# Recognition of CheW by a minibinder

The target is the chemotaxis protein CheW from Syntrophus, and the sequence used here may represent a single domain. In bacteria, CheW couples chemoreceptors to the kinase CheA. The site combines exposed strands with neighbouring helices and loops, and an 85-residue minibinder lays its own strands across it.

Target sequence: MSEVLINFPCRLLVFAVENQNYALDISFVQRVVPIVEITPLPGLPSIVAGVVNIEGEVVPVIPLRRCCGIPERGVRLSDRLIILTLERRRIALCVDEVLEVRDCDKAQWIPAEEVLSRLKSVEGVFKDEEELLILQNPEGYLSRTDHDLLDSELLSNS

Starting binder sequence: MSEKVFEEVLEEIRELAIKNNGAIQGNFIVIMIKGEVISFLFEDLTLYVLVFDKKNKLKSEEEISDDKEARKALKKLKKKLKAQQ

Here is the predicted structure of the unmutated complex.
């Protein structure tokens, strides 16, 4: 279902790419790790930069820059991987910086359908006094076809 | 709207968002001015503009598919942002 399932008050992990701050429901987050070398693989969805090994599991890496239409740049040692548990698989979201965990009040919230966001990766907009954050829906980063392709390519390598 | 104006206005609003603590997700852009949220969605050569008041209630909604109106909206946004300095 594409309905809003956020229970308030909720907790958000806040992270950044360039001068832009983003957030997602911390319930998706397994942990945050330092960047490691990303192994490119042919045949993966274009949103996927490659894979990393997380405790013996091959996890696809999705650079937030690609999701947001921000120009690519080379990986830096300061970059972070947010390990997310999605319904069909774990993924690693690559970001410039992880900032904090913040409580989210319903009064500070504008759902995606109210802002006419048609991107499946957007859950809504959070507003604080000086911050404006697009709340990510990481289930929307990968299409059904993307998941099927990853199943095929990563199964053959595992 | 013509493809040329669509792309020009999109890129200029993205640049304004970067400079003014806004947020960008593809063709969806949000900017906050004096506590009000303005959202911009660029889709199918059309610009959708929503304004939310300080209490996050929808205040206005525009659907812009004309080159002149899109440039006018951009000029209005620039003027509002300059007044905030």

All complexes described here are computed models, and the binding outcomes are predictions drawn from them, not measurements. Each design is compared with the parent sequence, meaning the best design up to that point.

## The sheet facing the target helix

The first design combines E43D and K54Q. Binder Glu43, on the third strand, rests against target Arg118 and forms a salt bridge with it, while binder Lys54, in a loop, hydrogen-bonds through its backbone to target Lys127. The variant is predicted to associate with CheW about as readily as the parent sequence, which is retained. Both interactions survive, and binder Tyr48 gains contact with target Leu116. This is plausible, since aspartate keeps the negative charge and a backbone bond needs no particular side chain.

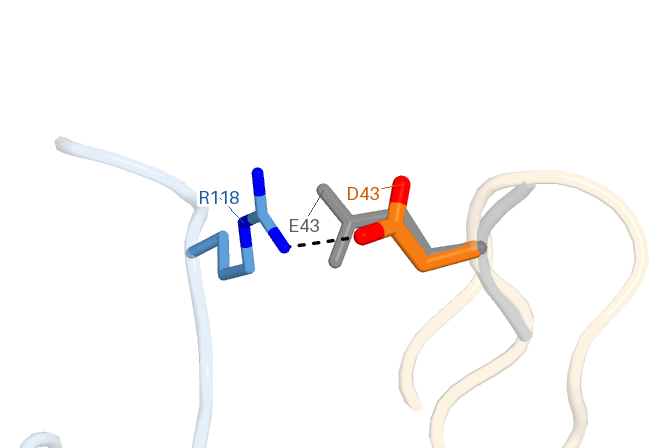
The E43D substitution beside target Arg118, with the old side chain in gray, the new one in orange and the target's residues in blue. Only one of the repeated predictions is pictured each time, with dashes for its possible hydrogen bonds; the description keeps to bonds found in a majority of the models.

E61Y alters the binder's fifth strand, where Glu61 only grazes target Leu116. Introducing it raises the predicted affinity, and the substitution is carried forward. Tyr61 lies against target Val115, while binder Phe28 shifts from target Val115 and Ser117 toward Leu116 and Leu119. An aromatic ring probably covers this nonpolar stretch of helix better than a carboxylate, which prefers to remain in water.

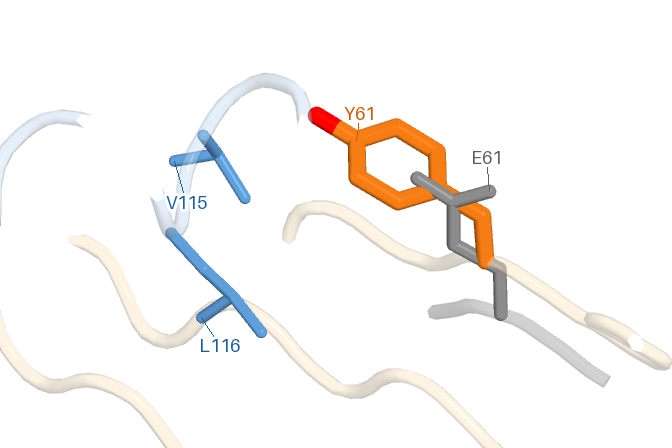
The E61Y substitution with target Val115 and Leu116.

The next design pairs A23I with L41D. Binder Ala23, on the first strand, sits against target Leu132 and Ile134, and binder Leu41, on the third, meets target Leu116 and Leu119. The models mark this as probably a much worse binder, and it is set aside. Ile23 extends its contacts to target Tyr22 and Leu133. Asp41 exchanges its hydrophobic partners for a salt bridge with target Arg118, and binder Phe28 also loses target Leu116 and Leu119. A charge in the nonpolar patch may be responsible, as may crowding at position 23; the pair does not separate the two.

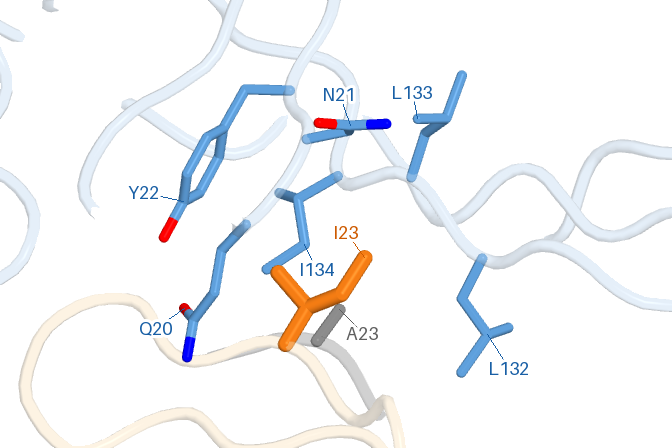
The A23I substitution among target Gln20, Asn21, Tyr22, Leu132, Leu133 and Ile134.

L50A shortens a side chain on the binder's fourth strand that touches target Val115 and Leu116. If tested, this design is expected to come out level with the parent sequence, so Leu50 stays. Ala50 still reaches Val115 but not Leu116. Binder Leu41 gains contact with target Arg118, while binder Tyr48 loses its hydrogen bond to that residue. These small gains and losses may cancel.

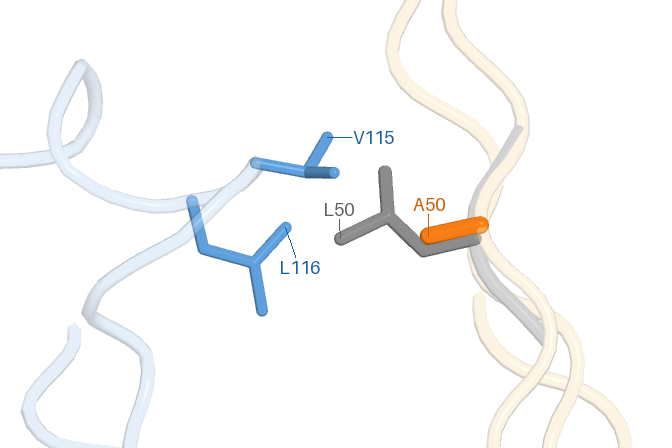
The L50A substitution with target Val115 and Leu116.

## The central strands and their connecting loop

F28L and S39I are made together. Binder Phe28, on the second strand, contacts target Leu116, Leu119, Val125 and Ile134, whereas binder Ser39, on the third, scarcely reaches target Leu116. The pair can be called a predicted winner for binding, and both substitutions enter the parent sequence. Leu28 keeps most of the ring's partners, trading target Val125 for Val122, and Ile39 lightly brushes target Ile110 and Ala112. Nearby, binder Leu41 moves from target Leu116 to Val115 and Arg118, and binder Phe52 gains target Pro111. A smaller residue at 28 and a more hydrophobic one at 39 may let the sheet settle more closely, though neither can be credited alone.

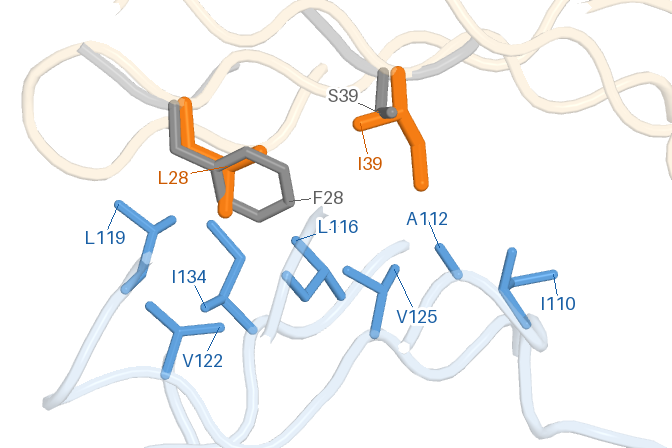
The F28L and S39I substitutions with target Ile110, Ala112, Leu116, Leu119, Val122, Val125 and Ile134.

K34F falls in the loop between those strands, where binder Lys34 has no lasting contact with CheW. The modelled variant associates about as readily as the parent sequence and is not kept. Phe34 finds no steady partner either, which suggests that added hydrophobic surface is of little use where the target does not cover it.

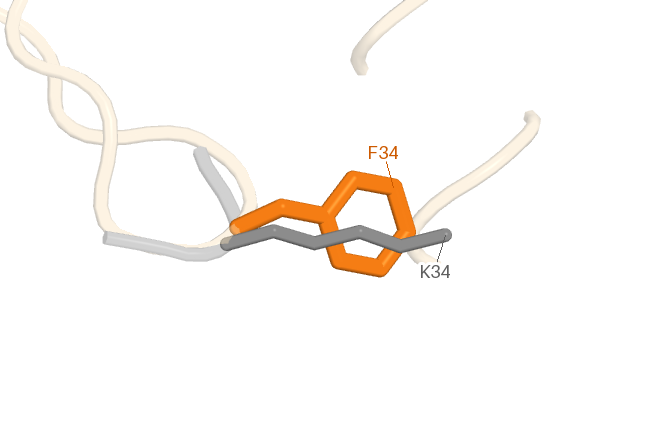
The K34F substitution, with no target residue near enough to draw.

## The first and second strands

A23Y and I24R change adjacent residues on the binder's first strand. Ala23 touches target Leu132 and Ile134, and the backbone of Ile24 hydrogen-bonds to target Gln20 and Tyr22. Introducing the pair sharply lowers the predicted affinity, and the parent sequence stands. Tyr23 adds contacts with target Gln20 and Asn21 and a hydrogen bond to the backbone of target Leu132. Arg24 reaches target Ile70 and keeps the backbone bond to Tyr22, but the one to Gln20 is lost. Bulkier side chains may displace the strand despite their extra contacts. That reading also fits the design containing A23I, although neither design isolates position 23.

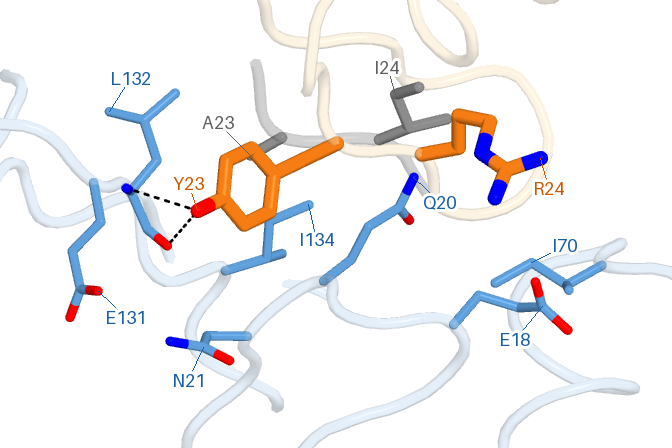
The A23Y and I24R substitutions with target Glu18, Gln20, Asn21, Ile70, Glu131, Leu132 and Ile134.

I33V trims a residue on the binder's second strand that makes no stable contact with the target. By prediction it is probably a neutral change, and it is not adopted. Val33 also stays clear of CheW, and as another beta-branched residue it presumably supports the strand equally well.

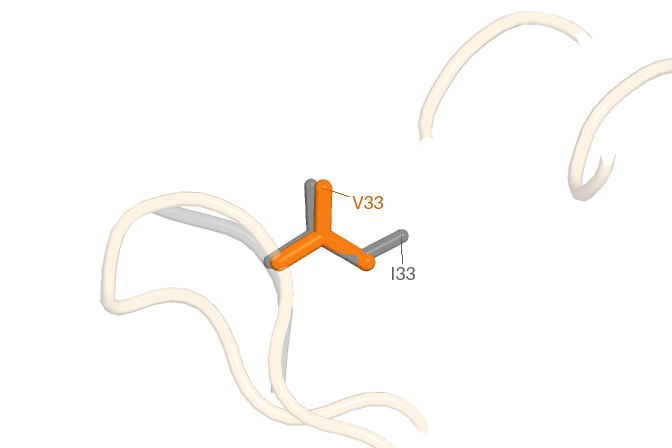
The I33V substitution, with no target residue within drawing range.

## The surface around target Val115 and Arg118

Y48F removes the hydroxyl from binder Tyr48, a fourth-strand residue that both leans on target Arg118 and hydrogen-bonds to it. In a test, the design would be expected to match the parent sequence, which keeps its tyrosine. Phe48 preserves the contact with Arg118 without the hydrogen bond. The bond seems to add little, perhaps because water can satisfy the arginine instead.

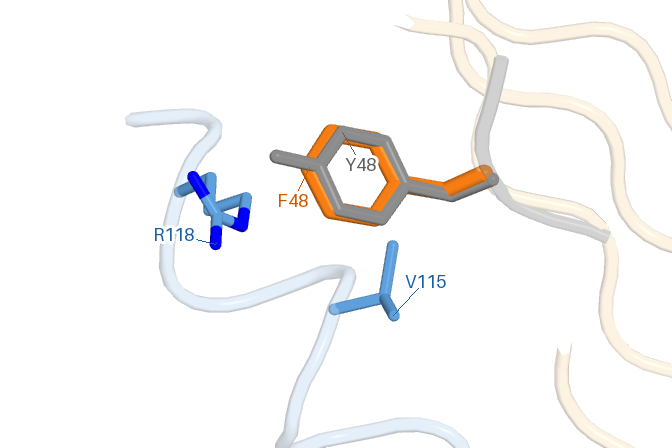
The Y48F substitution with target Val115 and Arg118.

E43D now appears alone, shortening the binder glutamate that lies against target Arg118 and pairs with its charge. It is best called neutral for predicted binding and is not carried forward. Asp43 holds the salt bridge but gives up the close packing, so that packing appears dispensable.

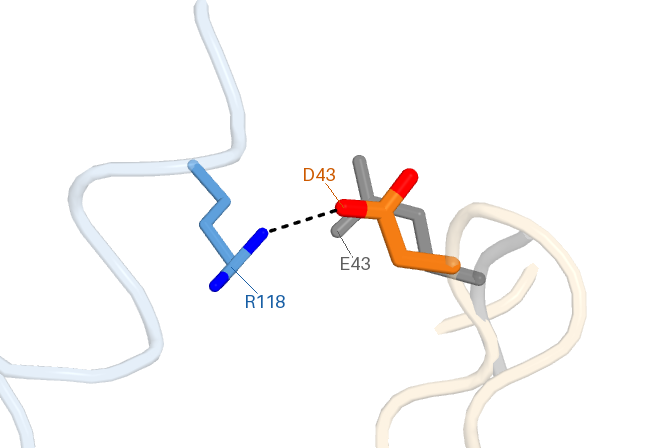
The single E43D substitution beside target Arg118.

L41E places a carboxylate where binder Leu41 nestles among target Val115, Arg118 and Leu119. This variant is predicted to associate far less readily than the parent sequence and is discarded. Glu41 makes only glancing contact with those residues and with target Leu116. The losses spread: binder Leu28 parts from target Ile134, and binder Phe52 from target Pro111 and Ala112. The likely cause is the cost of stripping water from a charge beside nonpolar side chains, which the nearby arginine does not repay. By extension, L41D may account for much of the earlier paired loss.

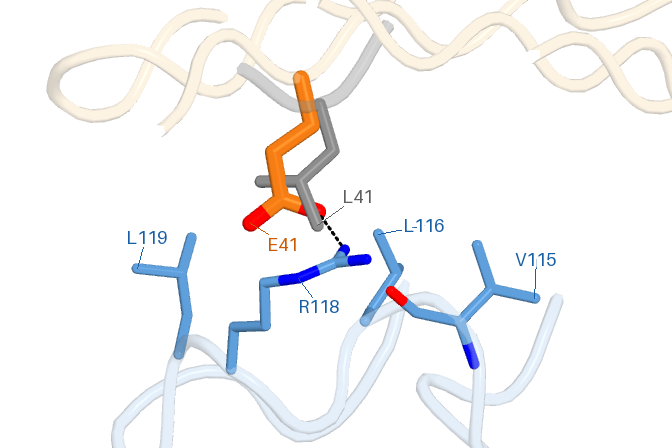
The L41E substitution with target Val115, Leu116, Arg118 and Leu119.

L41M replaces the same leucine, again starting from its contacts with target Val115, Arg118 and Leu119. Introducing methionine lowers the computed affinity, though less severely than glutamate, and Leu41 is retained. Met41 keeps Val115 and Leu119, but neither it nor binder Glu43 packs against Arg118. Taken together, the variants suggest that nonpolar character matters most here, and that the branched shape of leucine adds a further advantage.

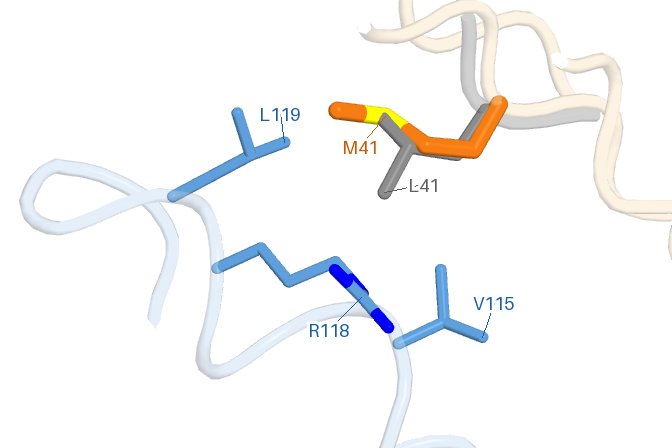
The L41M substitution with target Val115, Arg118 and Leu119.

L50A returns in a parent sequence that now carries Leu28 and Ile39, and in which binder Leu50 touches target Ala112 and Val115. The prediction is that this is probably a better binder, and it becomes the parent sequence. Ala50 itself hardly reaches Val115, but binder Ile39 now rests on that valine, and binder Leu58 and Tyr61 meet target Glu114. The gain comes even though binder Glu43 loses its salt bridge to target Arg118 and binder Gln25 its hydrogen bond to target Ser121. Removing bulk may let the neighbours close around the target helix. The same substitution was neutral alongside Phe28 and Ser39, possibly because serine could not take over the nonpolar contact.

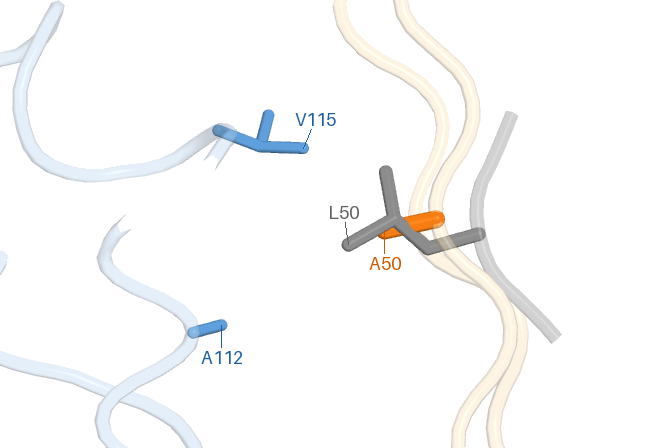
The L50A substitution with target Ala112 and Val115.

## The periphery

K4E reverses a charge on the binder's first helix, where Lys4 has no steady partner on CheW. If tested, it is expected to finish level with the parent sequence, and it is left out. Glu4 makes no persistent contact either, so the target is probably indifferent to the charge at this position.

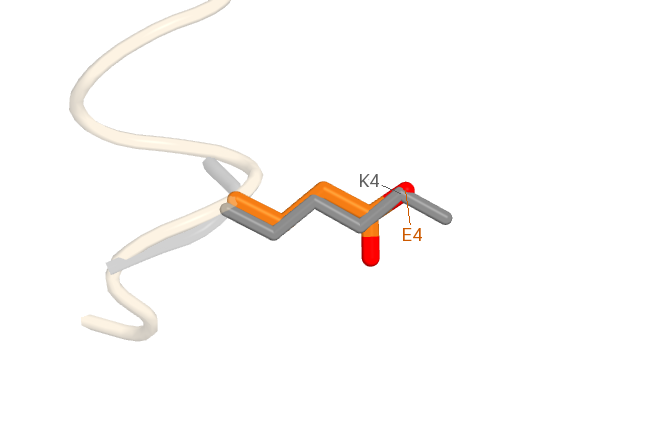
The K4E substitution, with no target residue close enough to show.

I33V is repeated in the Ala50 background, where binder Ile33 still lies outside the interface. It again counts as neutral for predicted binding, and Ile33 remains. Val33 gains no target partner. A hydrogen bond appears between binder Tyr61 and target Arg118, but it has no evident link to the substitution and brings no clear benefit.

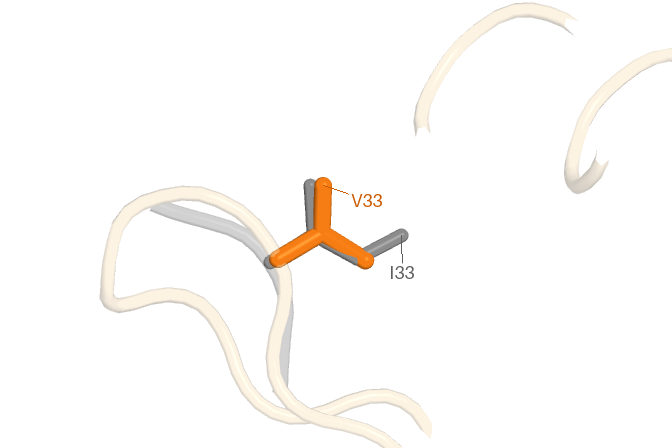
The I33V substitution, again with no target residue near enough to draw.

E43D is also repeated, now that binder Glu43 only skims target Arg118. The variant is modelled as associating about as readily as the parent sequence, which is unchanged. Asp43 has no stable target contact, and binder Tyr61 again hydrogen-bonds to Arg118. With the salt bridge already gone, the shorter side chain presumably has little to lose.

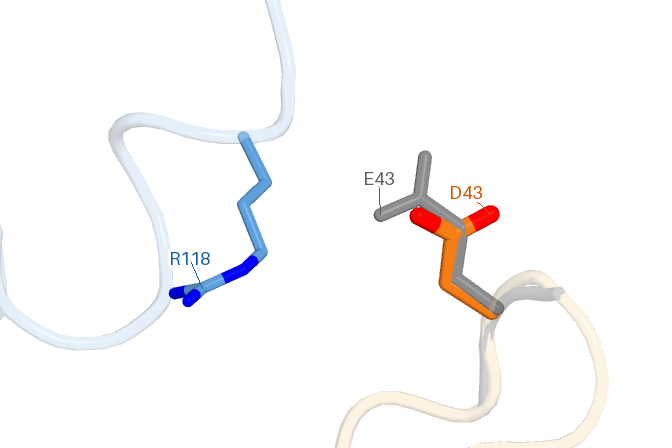
The E43D substitution shown with target Arg118.

## The pocket between target helix and sheet

L28M changes the binder leucine that sits among target Leu116, Leu119, Val122 and Ile134. Introducing it lowers the predicted affinity, and Leu28 is kept. Met28 touches the same residues, so the contacts do not explain the loss. One possibility is that compact leucine fits this pocket at less cost than the longer, more flexible methionine.

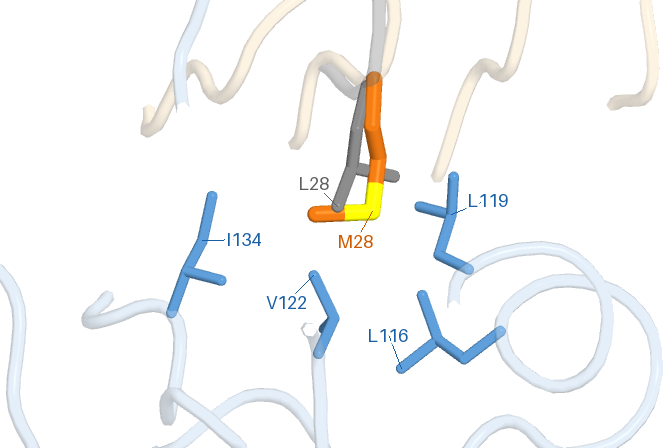
The L28M substitution with target Leu116, Leu119, Val122 and Ile134.

## The interface as a whole

The best design overall carries F28L, S39I, L50A and E61Y. It is predicted to bind far better than the starting sequence, and its interface is modelled with confidence.

Final binder sequence: MSEKVFEEVLEEIRELAIKNNGAIQGNLIVIMIKGEVIIFLFEDLTLYVAVFDKKNKLKSYEEISDDKEARKALKKLKKKLKAQQ

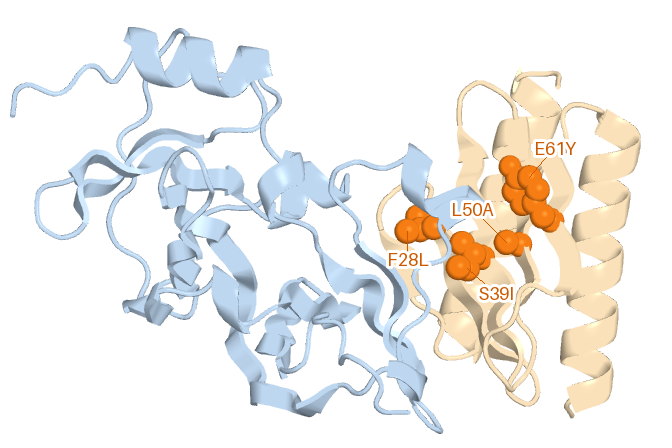
The whole final complex, with CheW in pale blue, the binder in pale orange and the side chains that differ from the start as orange spheres.

The predictions favor a binder sheet with a closely fitted nonpolar centre. Leucine is preferred at binder position 28, facing target Leu116, Leu119, Val122 and Ile134, and at position 41, facing target Val115, Arg118 and Leu119. Around target Glu114 and Val115, the favored arrangement is tyrosine at binder position 61 and isoleucine at 39, with a small alanine at 50 that helps only in the background containing Leu28 and Ile39. Binder Val30, Met32, Val37 and Phe52 extend the nonpolar face, though none is varied here.

Hydrogen bonds border this centre: the backbone of binder Ile24 bonds to target Gln20 and Tyr22, binder Gly26 to target Cys68, and binder Gly35 and Asn56 to target Lys127. The salt bridge from binder position 43 and the hydroxyl at 48 appear optional, and the substitutions at 4, 33 and 34 make little difference. The predictions argue against methionine at binder position 28 or 41, and most strongly against an acidic residue at 41 or bulky replacements at 23 and 24 together.